# Nanobody design review: the autoproteolytic subunit of DNA polymerase V

The starting design is a 114-residue nanobody with no settled position on its target, the autoproteolytic subunit of translesion error-prone DNA polymerase V from Enterobacteriaceae. Every structure and binding outcome described here is computed, and none is measured.

Target sequence: MATFSAFENPAQDFITSRIDLNELLAPNQNSIYYFKAAGECMIEGGISEGDLLVVDSSLNPEHGCIVIAVVEAEFIVRQLHLHPVVQLTPLNVKFKPIIIANEDTLDIFGVVTFIIKSAK

Starting nanobody: QVQLQESGGGLVQAGGSLRLSCAASGSISRIRIMGWYRQAPGKQREFVAISYNERINYAGSVKGRFTISRDNAKNTVYLQMNSLEPEDTAVYYCNVKKSIYNYWGQGTQVTVSA

Predicted starting complex, target first:
Amino acid sequence: MATFSAFENPAQDFITSRIDLNELLAPNQNSIYYFKAAGECMIEGGISEGDLLVVDSSLNPEHGCIVIAVVEAEFIVRQLHLHPVVQLTPLNVKFKPIIIANEDTLDIFGVVTFIIKSAK
Amino acid sequence: QVQLQESGGGLVQAGGSLRLSCAASGSISRIRIMGWYRQAPGKQREFVAISYNERINYAGSVKGRFTISRDNAKNTVYLQMNSLEPEDTAVYYCNVKKSIYNYWGQGTQVTVSA
Repeated sequence: MATFSAFENPAQDFITSRIDLNELLAPNQNSIYYFKAAGECMIEGGISEGDLLVVDSSLNPEHGCIVIAVVEAEFIVRQLHLHPVVQLTPLNVKFKPIIIANEDTLDIFGVVTFIIKSAK
Repeated sequence: QVQLQESGGGLVQAGGSLRLSCAASGSISRIRIMGWYRQAPGKQREFVAISYNERINYAGSVKGRFTISRDNAKNTVYLQMNSLEPEDTAVYYCNVKKSIYNYWGQGTQVTVSA
């Protein structure tokens, strides 16, 4: 389960020649959220426990996007498939997709645009 | 399609309070995710508060001063803003997430004078 946080500045930048992470990650975005990933449902998609997910809630998701979805009152991260059927697909063979029979039951909070990993 | 109409903005002195409302209409069955954002002059739009079913989250700058609430029967979300500061001056936007879509209102101006 991804941990939800409303807004965090992702960087405490040094002032010389460093990249401004706000400019890189959210240059013109006004709906950016940061989630901490939990669990292993997306490990084969490169998302590990503790990774920071940069989420743009203003984007309309497309087929193949990694999304933050709401299922049973919980935020989860999955790959969205829109055809041939709508489903929320884990990127881990150990877990099964969630098939969406009625699109009105699917809520997408936002699209994951960056994955930030600690190198240690 | 979902249409959103904000109301309740205005001019208030620092330390004062305002209550914003956002009514959703159109294809509005079972809207579960509603929230508030704001955009001050010269700044990017920023998150304020979100309500999802029984869960609520606030931006750090407003936590403890603002309260989001919902009337699910009316598909209306409210933002009670207390202890207002000049830095809260902005256009406040309602947001609804339904299925794969985002819907935004036209905004309501809140101006907090010193």

Residues are numbered sequentially along each chain, without an antibody numbering scheme. All mutations are in the nanobody. Each mutant is built from and compared with the template, meaning the best design so far.

## 1. Y52K

This mutation replaces an aromatic ring in CDR2 with a flexible, positively charged chain. Y52 has no dependable contacts, because the template's pose is uncertain. Predicted affinity decreases. The mutant also lacks a reliable pose, so the structure offers no explanation.

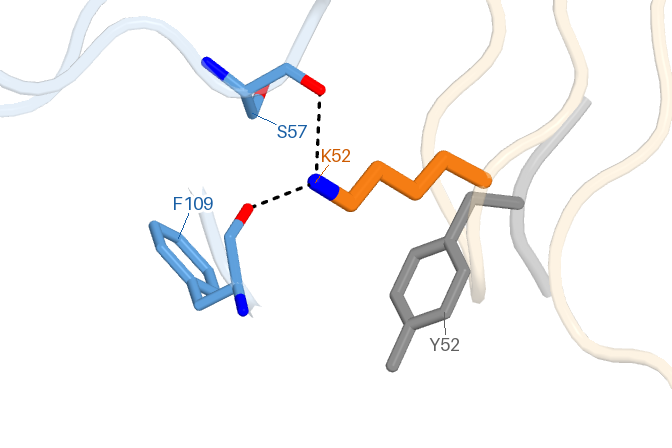
Y52K near target S57 and F109, with the old binder laid onto the new pose, the old side chain gray, the new one orange and target residues blue. Here and below, any dashes link polar atoms that lie close in one sampled model; the text follows the consensus of the predictions, so the two can differ.

## 2. I56L/N102M

I56L reshapes a hydrophobic side chain in CDR2, and N102M trades a polar amide in CDR3 for a longer, nonpolar chain. Neither original residue has a known partner. Computed binding stays about level, and the placement remains uncertain.

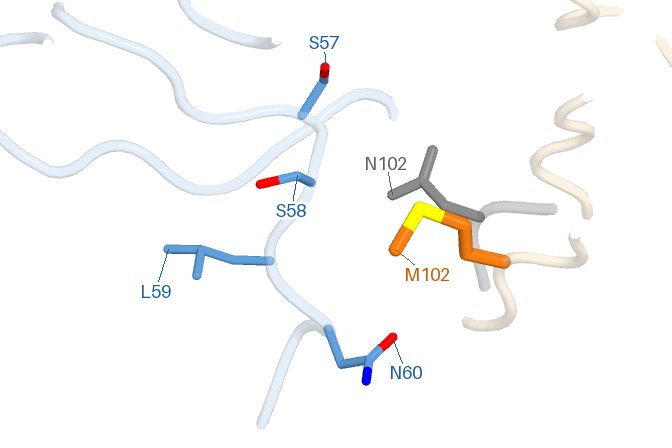
N102M with target S57, S58, L59 and N60.

## 3. R32S

A long, charged CDR1 residue with no assignable contacts becomes a small serine. The mutant scores about the same as the template. With neither one reliably docked, this says little about what R32 could do in an interface.

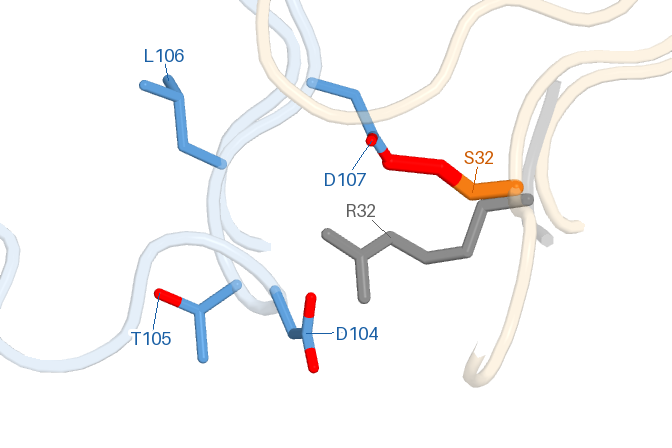
R32S with target D104, T105, L106 and D107.

## 4. K97M

Methionine keeps much of the reach of K97 in CDR3, whose partners are unknown, but removes its charged amino group. Predicted affinity is lower. That group may matter, although the unresolved pose cannot show how.

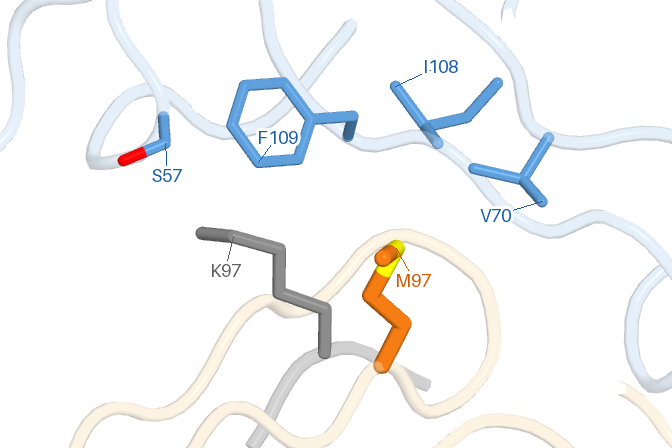
K97M with target S57, V70, I108 and F109.

## 5. N102F

An aromatic ring replaces the amide of CDR3 residue N102, which has no established contacts. Predicted affinity is essentially unchanged. Added hydrophobic bulk here is not enough to anchor the nanobody.

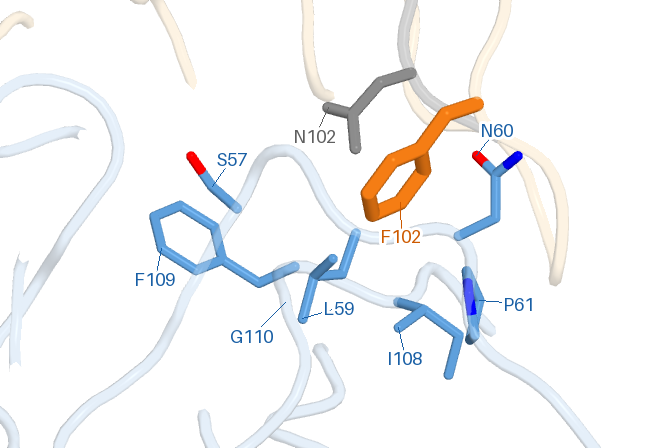
N102F with target S57, L59, N60, P61 and F109.

## 6. Y52L/N57D/I100V/N102L

CDR2 loses a ring and gains an acid, while CDR3 gets a smaller side chain at 100 and a nonpolar one at 102. The original residues have no trustworthy contacts. Computed binding goes down. No clear pose emerges, and the loss cannot be assigned to any one mutation.

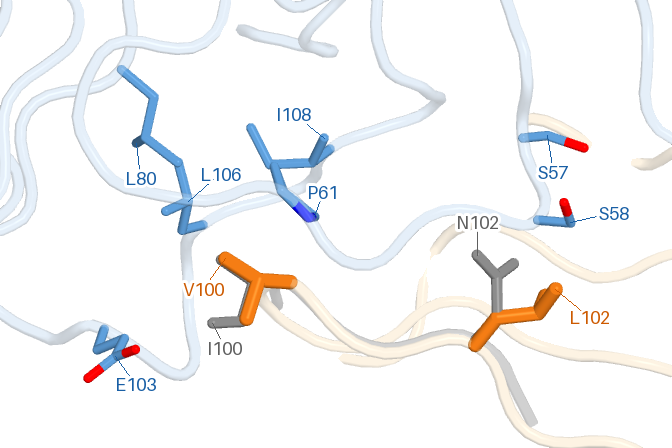
I100V and N102L with target S57, S58, P61, L80, L106 and I108.

## 7. R30D/Y52F/R55F/Y101F

Two arginines and two tyrosines, spread over all three CDRs and without known partners, give way to an aspartate and three phenylalanines. This mutant scores below the template. It is less positive and more aromatic, but its docking is too doubtful to reveal whether either property is responsible.

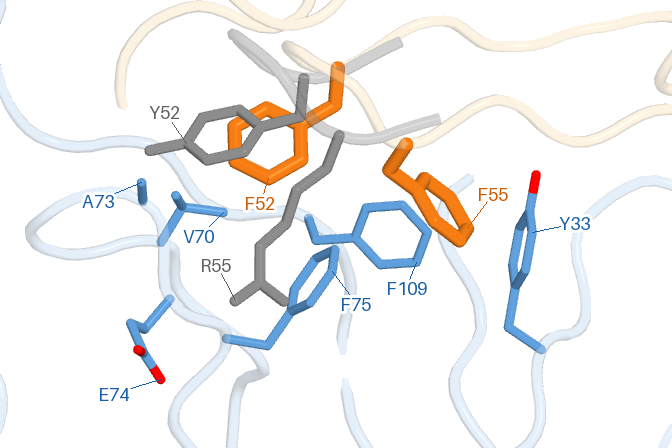
Y52F and R55F with target Y33, V70, E74, F75 and F109.

## 8. Y101K

Lysine replaces a CDR3 tyrosine that has no defined contacts. Computed binding hardly moves, and the pose stays unresolved. The ring appears to contribute little in this template.

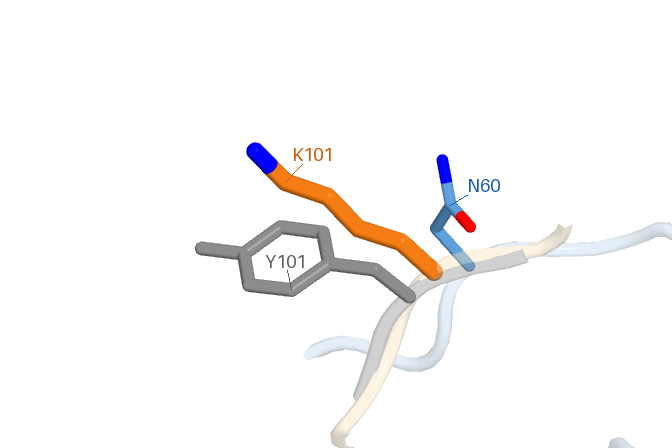
Y101K with target N60.

## 9. S99L/N102M

Two small polar residues in CDR3, neither with an identified partner, become hydrophobic. Predicted affinity decreases. The mutant finds no stable placement, so contacts cannot account for the drop.

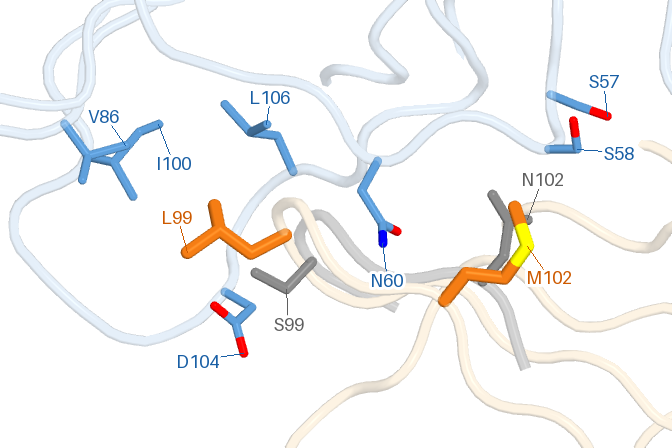
S99L and N102M with target S58, N60, V86, I100, D104 and L106.

## 10. Y52R

Arginine replaces the CDR2 tyrosine, whose contacts remain undefined. Predicted affinity is lower, as it is with lysine. The two results suggest that a positive side chain is unwelcome at 52, though neither comes with a credible pose.

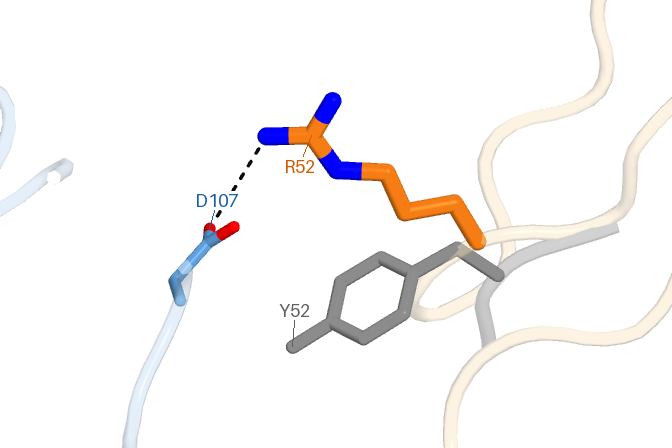
Y52R near target D107, with the old binder laid onto the new pose.

## 11. Y52M/N57Q/S99D/Y101W

CDR2 receives a methionine and a longer amide, and CDR3 an acid and a larger ring. None of the replaced residues has reliable contacts. The mutant scores below the template, and its uncertain placement leaves the cause open.

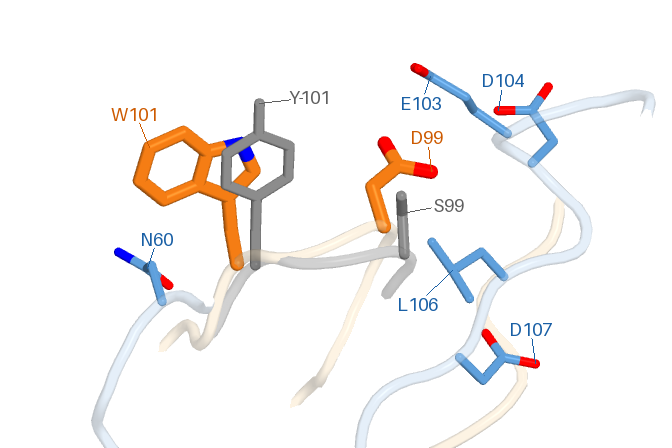
S99D and Y101W with target N60, E103, D104, L106 and D107.

## 12. N57D/K98R/I100V/N102M

An acid in CDR2 accompanies three CDR3 mutations: lysine to arginine, isoleucine to valine and asparagine to methionine. The old residues have no known partners. Predicted affinity increases, and this mutant becomes the template.

The nanobody now has a defined pose. Its R98 forms a salt bridge with target D104, V100 rests against target L80 and L82, and M102 lies along target S58 and N60. Binder D57 only grazes target Y33. Charge pairing beside nonpolar packing plausibly holds CDR3 in place. K98R is the only mutation not tried before, but this combination does not isolate its effect.

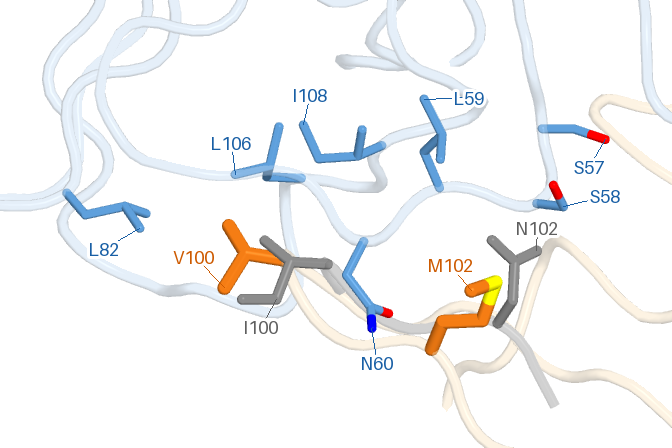
I100V and N102M with target S57, S58, L59, N60, L82, L106 and I108.

## 13. R30P/Y52L/R55E/S99L

In the template, R30 pairs with target D104, Y52 lies against target F75 and F109, and R55 has no persistent contact. S99 touches target E103 and hydrogen-bonds through its backbone to target L106, D107 and I108. Computed binding goes up, and all four mutations are carried forward.

L52 keeps the tyrosine's partners and adds target V70, a good chemical match for this hydrophobic strand surface. L99 leans on target N102 and E103 and retains the backbone bonds to D107 and I108. P30 and E55 make no lasting contact, but binder S27, I28 and S29 now hydrogen-bond to target E103.

The gain comes despite losing the salt bridges from binder positions 30 and 98 to target D104, and the bond from binder Y37 to target S57. Better packing may compensate, though the credit cannot be divided. Y52L and S99L each appear in lower-scoring mutants of the starting design, so their value may depend on context.

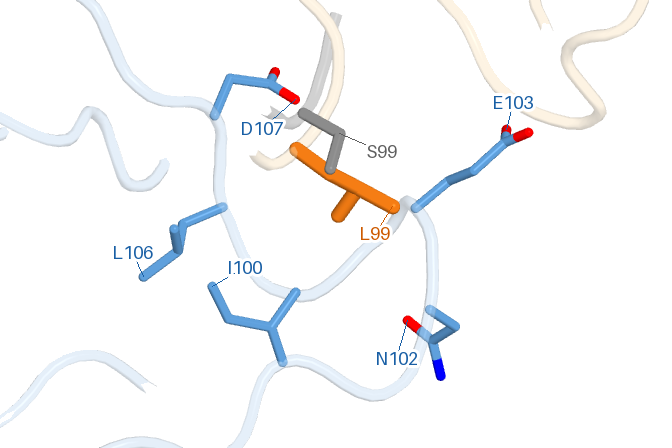
S99L with target I100, N102, E103, L106 and D107.

## 14. R98K

R98 in this template forms salt bridges with target E103 and D107, and also bonds to the E103 backbone. Lysine keeps the charge with a smaller head group. Predicted affinity is higher, making this the new template.

K98 merely brushes target D104 and D107, and the CDR1 bonds to target E103 disappear. Elsewhere, binder R32 meets target T105, while framework residues Y37 and F47 meet target S58 and S31. The local contacts do not explain the gain, which may come from the nanobody settling differently as a whole.

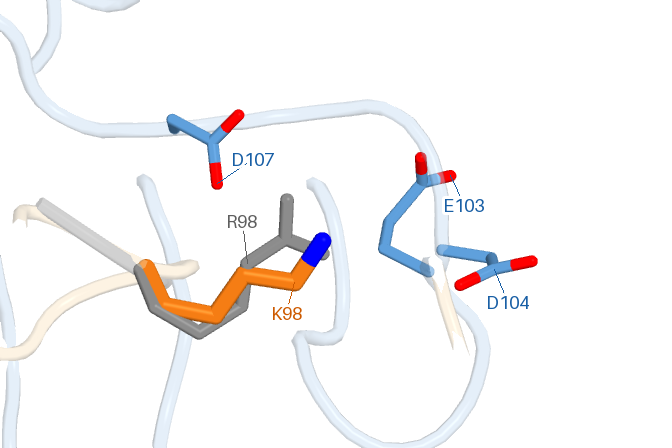
R98K with target E103, D104 and D107.

## 15. N53D/E55R/L99S/M102N

N53 and E55 in CDR2 have no regular partners. L99 contacts target I100 and bonds through its backbone to target D107 and I108, while M102 covers target S58, L59 and N60. Predicted affinity is far lower, and the template stays.

The pose shifts. S99 hydrogen-bonds to target E103 and L106, and binder N102 to target L59 and N60. R55 reaches target F75, while D53 remains unengaged. The packing gained by R32, Y37 and F47 in mutant 14 is lost. The new hydrogen bonds probably fail to repay the lost nonpolar contact, since polar groups must give up water to form them. Any of the four mutations could contribute.

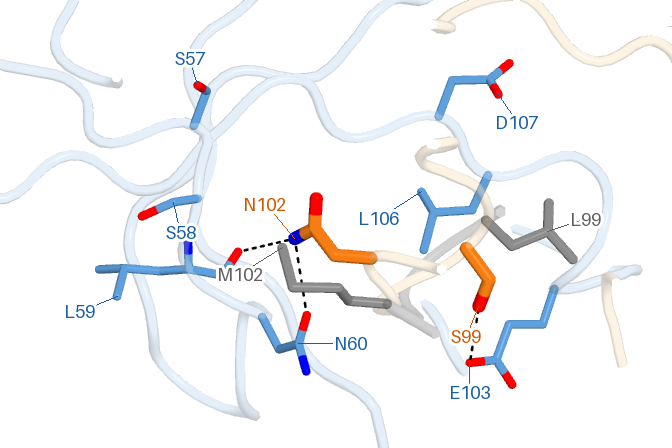
M102N and L99S with target S57, S58, L59, N60, E103, L106 and D107.

## 16. L99S

This mutation alone removes the leucine that lies against target I100. Computed binding goes down sharply, so L99 is kept.

Serine preserves the backbone bonds to target D107 and I108, but its side chain sits by target E103. Neighboring binder V100 also leaves target I100, touching L82 instead, and binder R32 loses target T105. A new salt bridge from binder K98 to target D104 does not rescue the mutant. In this pose, leucine's nonpolar bulk seems to hold CDR3 against the hydrophobic patch. Its removal could explain much of the loss in mutant 15.

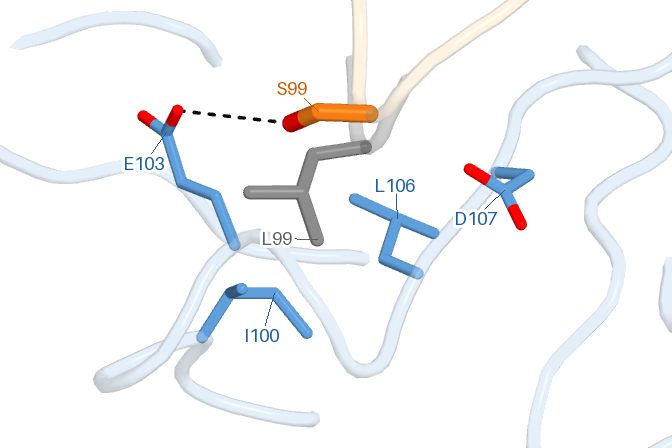
L99S with target I100, E103, L106 and D107.

## 17. N53D/K98R

N53 has no steady partner, and K98 makes only glancing contact with target D104 and D107. The mutant scores above the template and replaces it.

R98 now forms a salt bridge with target D107 and hydrogen-bonds to the backbone of target N102, D104 and L106, an arrangement suited to arginine's broad guanidinium group. In CDR1, I28 touches target N102 and S29 bonds to the target E103 backbone. R32 leaves target T105 and D107 for the backbone of target E72, and binder I33 also leaves D107.

Arginine is not simply preferable to lysine, as mutant 14 shows. The present design differs from the lower-scoring mutant 13 only by N53D, so the aspartate helps when R98 is present. D53 has no steady target contact, and may act indirectly through charge or loop shape.

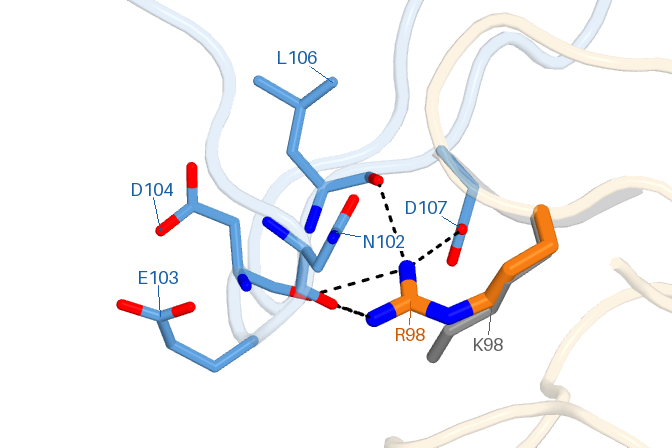
K98R with target N102, E103, D104, L106 and D107.

## 18. R32F

R32 in CDR1 hydrogen-bonds to the backbone of target E72, a bond that a phenylalanine side chain cannot make. Predicted affinity decreases steeply, and the template is retained.

The nanobody no longer docks in a reliable position. The lost bond, the lost charge or a poorly fitting ring could be responsible. R32S has little effect in the undocked starting design, so this position may matter only once an interface exists.

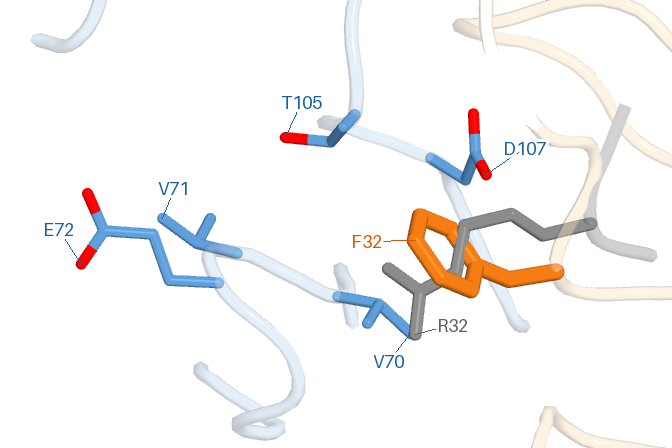
R32F with target V70, V71, E72, T105 and D107.

## The best design

Mutant 17 is the best overall, with a confidently modelled interface and a predicted affinity far higher than the starting design's. It carries R30P/Y52L/N53D/R55E/N57D/K98R/S99L/I100V/N102M.

Final nanobody: QVQLQESGGGLVQAGGSLRLSCAASGSISPIRIMGWYRQAPGKQREFVAISLDEEIDYAGSVKGRFTISRDNAKNTVYLQMNSLEPEDTAVYYCNVKRLVYMYWGQGTQVTVSA

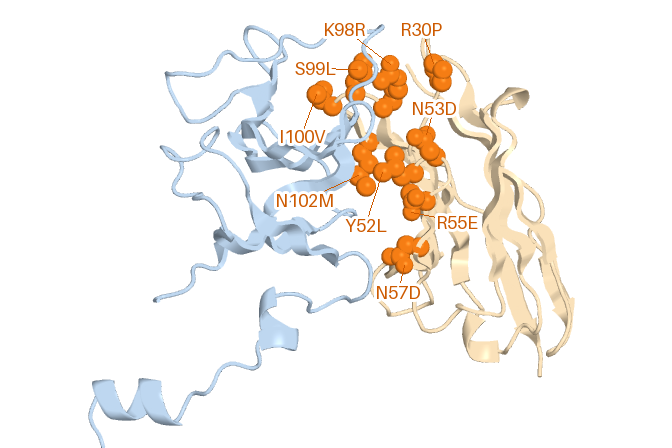
The final complex, with the target pale blue, the binder pale orange and the side chains that differ from the start as orange spheres.

## What the target wants from a binder

The predictions favor a CDR3 that joins backbone pairing with nonpolar packing. Binder L99 bonds through its backbone to target D107 and I108 and covers target I100, and its side chain has the clearest support from a single mutation. Beside it, a compact hydrophobe such as V100 fits against target L80, V86, I100 and I108, while flexible M102 follows target S58 to N60. In CDR2, leucine at 52 suits target V70 and F75. These last three choices are supported only in combination with other mutations.

Around this core, the models favor long, basic side chains that can donate hydrogen bonds to the target's backbone. Binder K97 reaches target S57 and F109, and R32 reaches target E72. R98 engages the target loop from N102 to L106 and pairs with D107, and is best kept together with D53. Binder D57 bonds to target Y33, and framework residues Y37, Q44 and F47 extend the interface over target S57, S58, N28, N30 and S31.

The predictions argue against serine at binder position 99 and phenylalanine at 32. With less certainty, because they are tested only without a defined pose, they also disfavor a positive charge at 52 and methionine at 97. Extra salt bridges or hydrogen bonds do not reliably raise predicted affinity here, especially when they come at the expense of hydrophobic packing.